Side-chain substitutions in a nanobody directed at a NuiA-like nuclease inhibitor

A surface that places hydrophobic side chains beside acidic loops poses a double problem: a binder must cover the nonpolar part while accommodating carboxylates and backbone groups that would otherwise be hydrated. The site examined here, on the sugar-non-specific nuclease inhibitor NuiA-like protein from Adhaeribacter, was of this kind. None of the binders was made or assayed, and all structures and effects on binding are computed predictions.

Target sequence: MAEVNAPAVDIFMKNLQERCEGLFYLSESEYPLEPIILEVSDTAAVTNADVLKLAGQPEDAPVEVVDLPYFLRNQTADVPDPDEFIQTMVQRFRDLQAFLLAQLQEVKVYRIGRREIQVYALGKLNQSQLAGFKTTSVET

Starting nanobody (VHH) sequence: DVQLQASGGGSVQAGGSLRLSCVASQNVYIFRGLGWYRQVPGSQRERVALIFSGVTDYAGSVEGRFTISRDNAKNSIYLQMNNLKPEDSAVYYCRAVDDSSYWGQGTQVTVSS

Predicted starting complex, target first:
């Protein structure tokens, strides 16, 4: 398969931006989902230390890695007696999750630090780029 | 087990204001949704204002007149109701929702012409 080229990357990022628009990750605070793309030398060789460096975090910051469905489990779960607004919001998170899992390889959610956890949901877009979203989870 | 205690209802003339309060027995930030619903006898309970996953939505009939807010430190949500109309008369219920739905007991709002 040919590598994803620059026009395809632009289309992916435009779609990602539209899908993240107006969505928040709910914790003890509410931070938006921010689309991101990161340059790496080889996506096949990315380590937690590489992600810490790209995120501007200390080399010894605690890192927890979870899968995307687990991370979004509370945003994608059914809601009892949903009204139209609730159902629309749940569907937007489900669609975003499905989009990322379909378009990226090996999606991982890196939870960095404590209390104000910096969250990087990243998958392999091609050999040199990771893409996804970042947000913050406040957990005291 | 989550308990919600709604208060602030009463009687007011059209054009007046009221502020409803709802106090939860535990932290409100853990809920996916927090909001206010109302019910007139013989009708279904309807959404008035809802904060869901950080996004706020209002029923069209109250937009611009009602404001929902929350205070996590006080485990509370509020509904500021301005420019009240007789058709706003109802029992107002607060709701907290995650994988279960929790309702307050309701507070009566009566708006006279």
């Amino acid at each position: 398969m040919a590598e994803v080229n620059a026009p395809a990357v632009d289309i992916f990022m435009k779609n990602l931006q539209e899908r993240c628009e107006g969505l928040f990750y709910l914790s003890e605070s509410e931070y938006p989902l921010e689309p991101i793309i990161l340059e790496v030398s080889d996506t096949a060789a990315v380590t937690n230390a590489d992600v810490l460096k790209l995120a501007g975090q200390p080399e010894d910051a605690p890192v927890e890695v979870v899968d995307l469905p687990y991370f979004l489990r509370n945003q994608t779960a059914d809601v009892p007696d949903p009204d139209e607004f609730i159902q629309t919001m749940v569907q937007r998170f489900r669609d975003l999750q499905a989009f990322l899992l379909a378009q990226l390889q090996e999606v991982k959610v890196y939870r960095i630090g404590r209390r104000e956890i910096q969250v990087y949901a990243l998958g392999k877009l091609n050999q040199s780029q990771l893409a996804g979203f970042k947000t913050t989870s406040v957990e005291t | 087990d989550v308990q919600l205690q709604a208060s602030g209802g009463g009687s007011v003339q059209a054009g007046g204001s009221l502020r409803l309060s709802c106090v939860a027995s535990q932290n409100v930030y853990i809920f996916r949704g927090l909001g206010w619903y109302r019910q007139v006898p013989g009708s279904q309970r309807e959404r008035v204002a809802l904060i869901f996953s950080g996004v706020t939505d209002y029923a069209g009939s109250v937009e611009g007149r009602f404001t929902i807010s929350r205070d996590n430190a006080k485990n509370s949500i509020y509904l500021q109701m301005n420019n009240l109309k007789p058709e706003d008369s109802a029992v107002y219920y607060c709701r907290a929702v995650d994988d279960s739905s929790y309702w307050g007991q309701g507070t009566q709002v009566t708006v006279s012409s």

Residues were numbered sequentially along each chain, not by an antibody scheme. In the starting model, the binder's CDR2 residues Leu50, Phe52, Val55 and Asp57 covered a hydrophobic patch formed by target Phe24, Val79, Phe85, Ile86, Met89 and Val90. Binder Arg32 in CDR1 and Arg95 in CDR3 hydrogen-bonded to the target backbone, while framework Arg47 and Arg70 formed salt bridges with target Asp83 and Glu30, respectively. Each mutant was compared with its parent, the best design at that point. All substitutions were in the binder.

D57N presumably made the binder superior to the starting design in binding the target. Both the old and the new CDR2 side chain lay against target Phe85, so the contacts did not account for the gain. Asparagine has nearly the shape of aspartate without its charge, and may have been easier to accommodate beside an aromatic ring on an acidic target. This mutant became the parent.

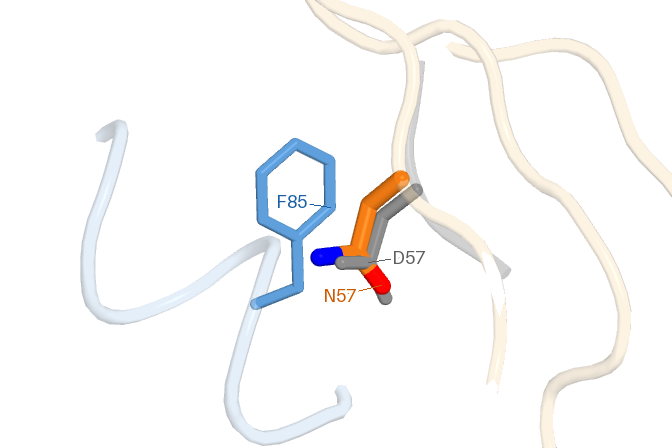
D57N beside target Phe85, with the old side chain in gray, the new one in orange and target residues in blue. Here and below, any dashes link polar atoms that lie close in one sampled model; some don't hold up in repeat predictions, and the text doesn't count them.

If tested, V55L would be expected to fall far behind the parent. Val55 in CDR2 had rested against target Phe24, Phe85 and Met89. Leucine kept the latter two but lost Phe24, and binder Val97 also lost its contact with target Pro80. Leucine is longer and branches farther from the backbone, which suggested that shape mattered here as well as hydrophobicity. Valine was retained.

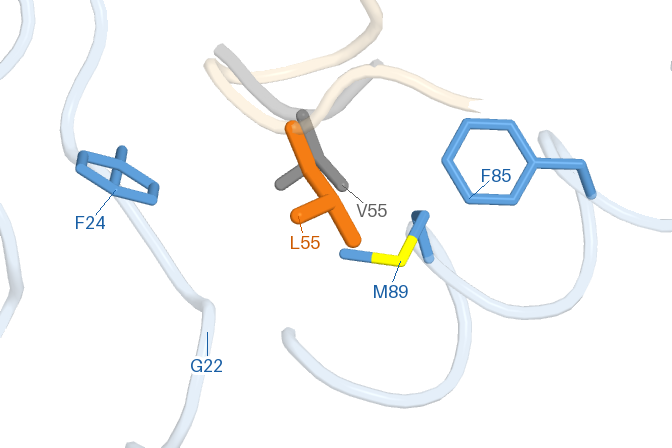
V55L with target Gly22, Phe24, Phe85 and Met89.

With F52G, predicted binding was greatly diminished. The ring of Phe52 had occupied the middle of the hydrophobic patch, touching target Val79, Phe85, Ile86, Met89 and Val90. The mutant could not be placed reliably on the target, so no new contacts could be assigned. Removing the ring probably left much of this nonpolar surface uncovered, and the substitution was discarded.

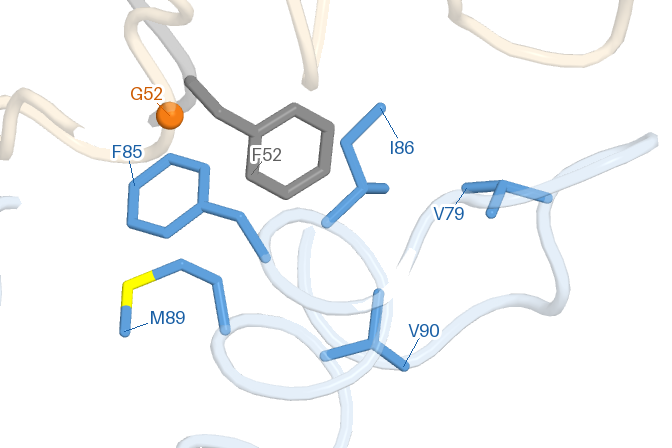
F52G with target Val79, Phe85, Ile86, Met89 and Val90.

L50W+F52I presumably gave a binder far inferior to the parent. Leu50 had lain against target Phe85 and Ile86, alongside Phe52, and the double mutant had no dependable bound model. Tryptophan may have crowded this corner, and isoleucine may have lacked the reach of the phenyl ring, but the two effects could not be separated. Neither substitution was kept.

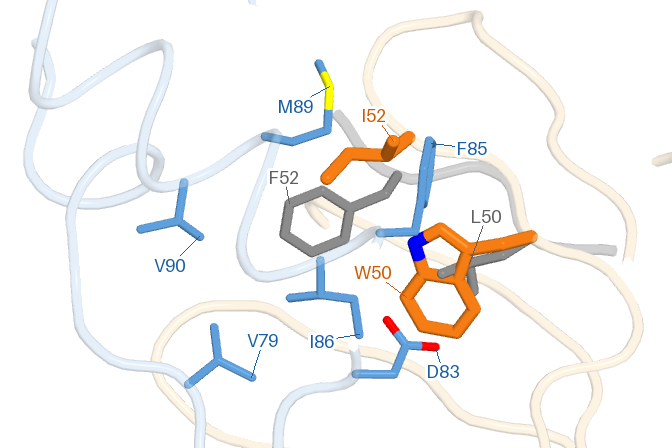
L50W+F52I with target Val79, Asp83, Phe85, Ile86, Met89 and Val90.

F52V+D99P was predicted to come out far behind the parent. Asp99 in CDR3 had only grazed target Pro80, in contrast to the extensive packing of Phe52, and the mutant's binding orientation was again uncertain. Loss of the ring was a plausible cause, given the result with glycine, although proline could also have distorted CDR3. The parent was unchanged.

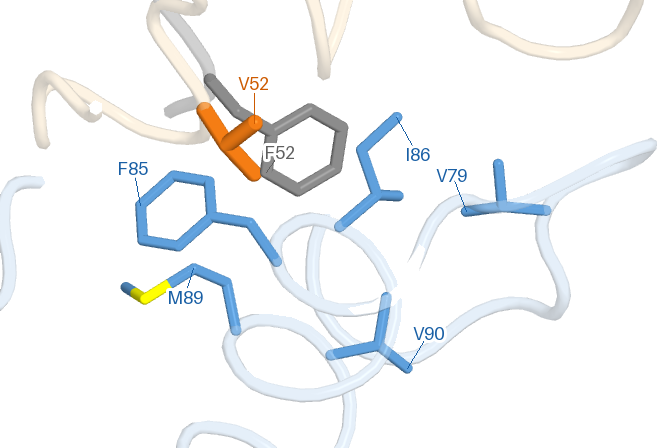
The F52V substitution of F52V+D99P, with target Val79, Phe85, Ile86, Met89 and Val90.

In the presence of S53E, modelled binding was enhanced. Ser53 in CDR2 had made only marginal contact with target Phe24 and Phe93, whereas glutamate packed against Leu26 and Phe93. Elsewhere, binder Val97 lost its contact with target Val79. The methylene groups of glutamate can cover nonpolar surface while its carboxylate stays available to water or polar partners, which may explain why an acid suited this position. S53E was carried forward with D57N.

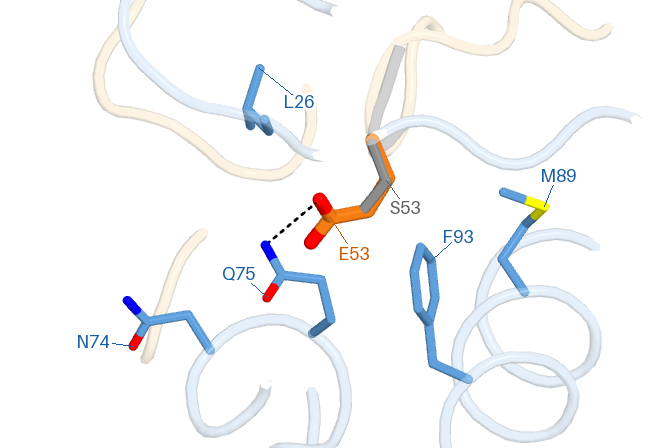
S53E with target Leu26, Asn74, Gln75, Met89 and Phe93.

N57I was predicted to make the binder much inferior to the parent. Asn57 had lain against target Phe85, but no trustworthy complex was obtained with isoleucine. Although a hydrophobic residue might seem a natural neighbor for phenylalanine, the branched side chain may have fitted poorly where a compact polar one had sat. Asparagine was retained.

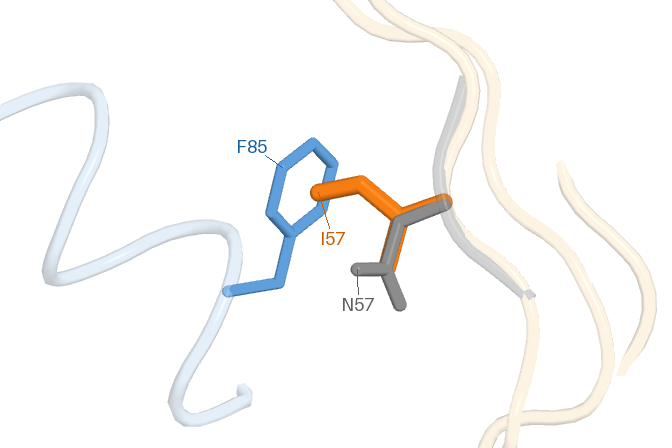
N57I beside target Phe85, with the mutant superimposed on the parent's pose.

If assayed, N57W should likewise trail the parent by a wide margin. Tryptophan still contacted target Phe85, but binder Glu53 no longer packed against target Leu26, possibly because the bulky ring shifted CDR2. Together, the variants at position 57 suggested a preference for a small, polar, uncharged side chain. The substitution was not adopted.

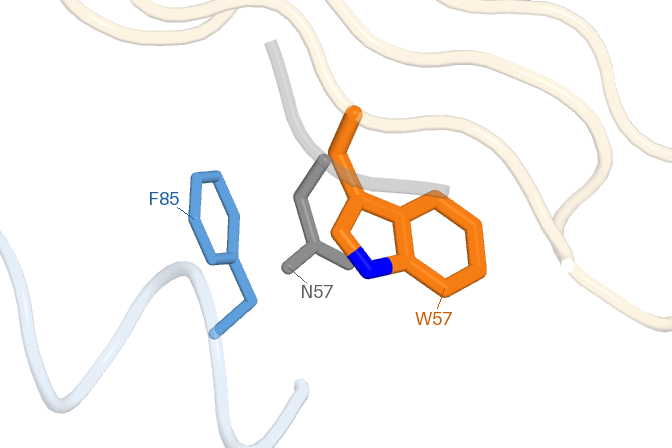
N57W beside target Phe85.

With S101G, predicted binding appeared essentially unaffected. Ser101 in CDR3 had rested on target Pro80, which glycine scarcely reached, and binder Val97 exchanged its contact with Pro80 for one with target Val79. The serine side chain therefore seemed to contribute little, or its loss was offset by this rearrangement. The parent was kept.

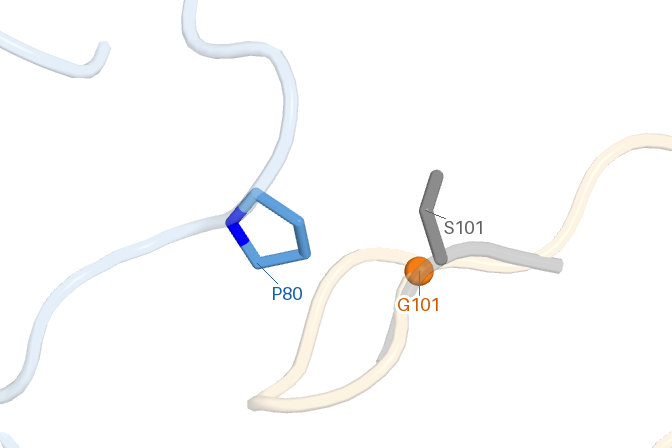
S101G beside target Pro80.

R95K presumably left the binder inferior to the parent in affinity. Arg95 had hydrogen-bonded to the backbone of target Pro80 and Asp81, whereas lysine only brushed Asp81. Binder Val97 and Ser101 both lost contact with Pro80, although Val97 gained target Val79 and binder Arg32 gained target Leu26. Positive charge alone was apparently insufficient, perhaps because lysine lacked the reach and hydrogen-bonding geometry of the guanidinium group. Arginine was retained.

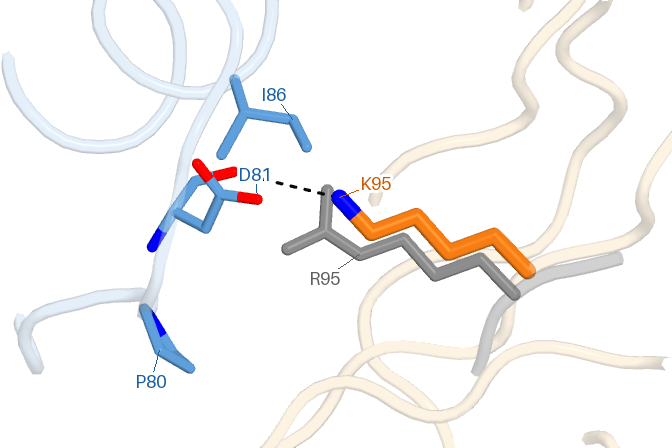
R95K with target Pro80, Asp81 and Ile86.

R95F was expected to come out about level with the parent. Phenylalanine gave up the backbone hydrogen bonds but packed against target Ile86. The Arg32 contact with Leu26 and the Val97 contact with Val79 appeared again, this time without loss of the packing on Pro80. Position 95 thus seemed to accept either hydrogen bonding or nonpolar packing, and lysine had supplied neither. With no clear gain, the parent was kept.

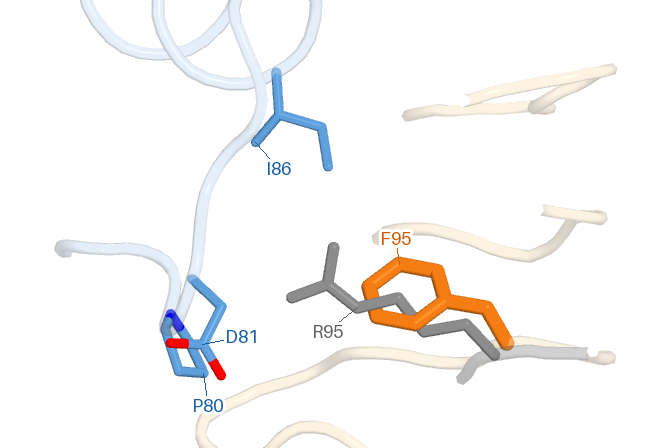
R95F with target Pro80, Asp81 and Ile86.

In the presence of D98S+S101D, computed binding was enhanced. In CDR3, Asp98 had lightly touched target Pro80, and Ser98 lightly touched Asp78, Val79 and Pro80. Asp101 preserved the packing on Pro80 but lay near the like charge of target Asp81. Elsewhere, binder Arg32 gained contact with target Leu26, Val97 gained target Val79, and the backbone of binder Gly54 formed a hydrogen bond to target Glu30. The pair moved a negative charge within the loop and may have let the whole binder seat better, but neither substitution could be credited alone. Both were carried forward.

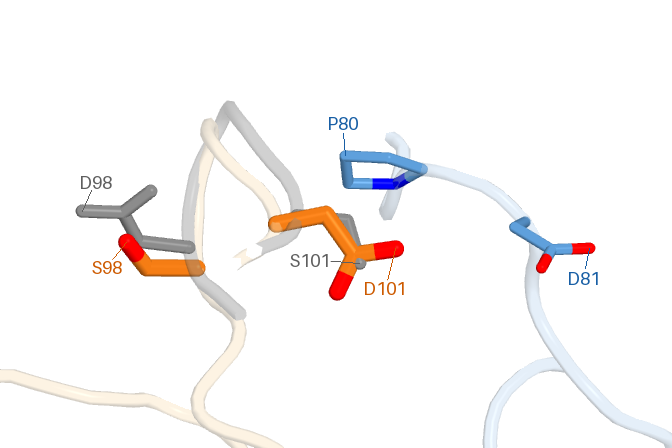
D98S+S101D with target Pro80 and Asp81.

V55I presumably made the binder inferior to this new parent. Isoleucine contacted the same target residues as valine, Phe24, Phe85 and Met89, so no lost contact explained the decline. The penalty was milder than the earlier one for leucine, consistent with a tight space in which preserving the branching of valine helped but an extra carbon was still costly. Valine was retained.

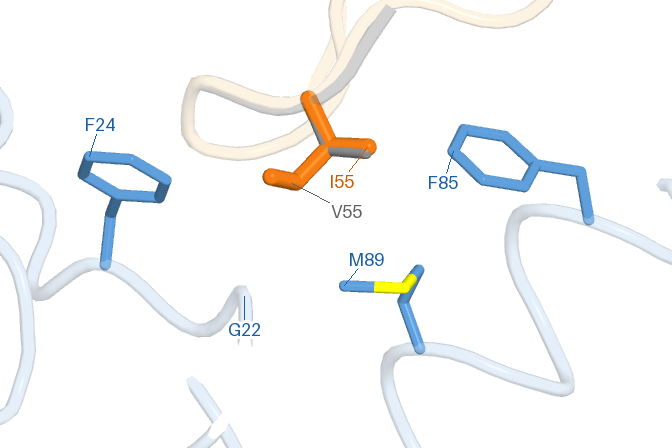
V55I with target Gly22, Phe24, Phe85 and Met89.

If tested, F31G should fall behind the parent. Position 31 in CDR1 made only glancing contact with target Leu26 as either residue. However, binder Arg32 lost its packing on Leu26, Gly54 lost its hydrogen bond to target Glu30, and Glu53 lost a hydrogen bond that it made to target Gln75 in this parent. Binder Arg47 gained contact with target Phe85. Phe31 may therefore have acted indirectly, by supporting the conformations of CDR1 and CDR2, and it was kept.

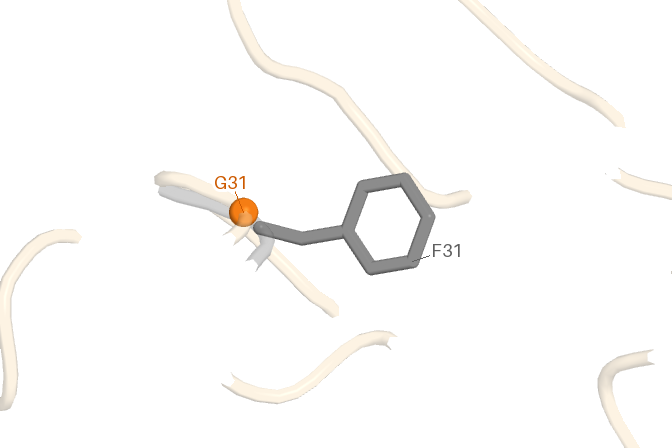
F31G, with no target residue near enough to be drawn.

With E53P, predicted binding was sharply diminished. Glu53 had packed on target Leu26 and hydrogen-bonded to Gln75, whereas proline contacted Phe24, Leu26 and Glu30 without that bond. Binder Arg32, Arg47 and Phe52 also lost their packing on target Leu26, Asp83 and Val79, respectively. The constrained backbone of proline may have reshaped CDR2 next to the central phenyl ring. The substitution was discarded.

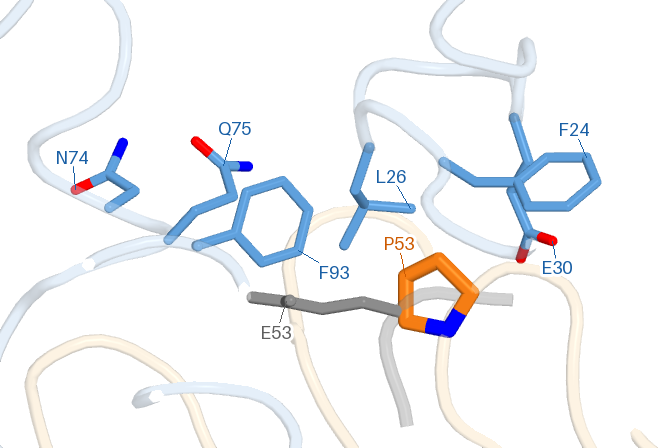
E53P with target Phe24, Leu26, Glu30, Asn74, Gln75 and Phe93.

The best design overall carried S53E+D57N+D98S+S101D. It was predicted to bind far better than the starting nanobody, and its interface was modelled with confidence.

Final sequence: DVQLQASGGGSVQAGGSLRLSCVASQNVYIFRGLGWYRQVPGSQRERVALIFEGVTNYAGSVEGRFTISRDNAKNSIYLQMNNLKPEDSAVYYCRAVSDSDYWGQGTQVTVSS

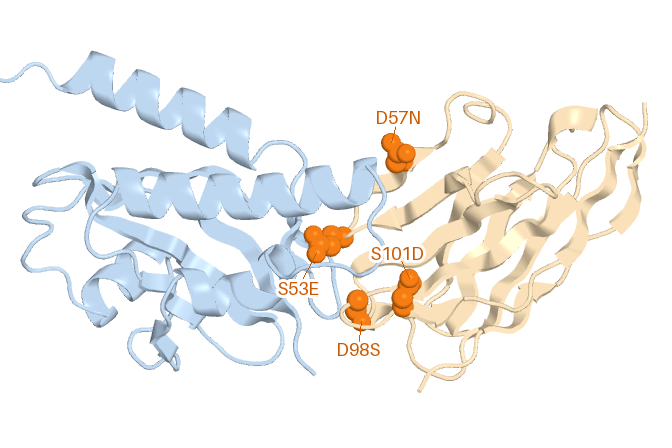
The complete final complex, with the target in pale blue, the binder in pale orange and the side chains that differ from the start as orange spheres.

The predictions favored a closely fitted CDR2 over the target's hydrophobic patch: phenylalanine at binder position 52, flanked by Leu50, with valine at 55 and a small neutral amide at 57. Glutamate was preferred at 53, where it reached target Leu26 and Gln75, and Phe31 appeared to provide support from CDR1. In CDR3, position 95 accepted arginine for backbone hydrogen bonds or phenylalanine for packing on target Ile86, and Ser98 and Asp101 were favored as a pair, with Val97 resting on target Val79 and Pro80.

Around this core, the models retained binder Arg32 against the backbone of target Asn74, Gln75 and Ala77, Tyr29 against Glu28, Tyr37 and Arg47 at Asp83, and Arg70 at Glu30, although these binder positions were not varied. The predictions disfavored removing the ring at 52 or 31, enlarging Val55, placing a bulky hydrophobic residue at 57, and introducing proline at 53 or lysine at 95.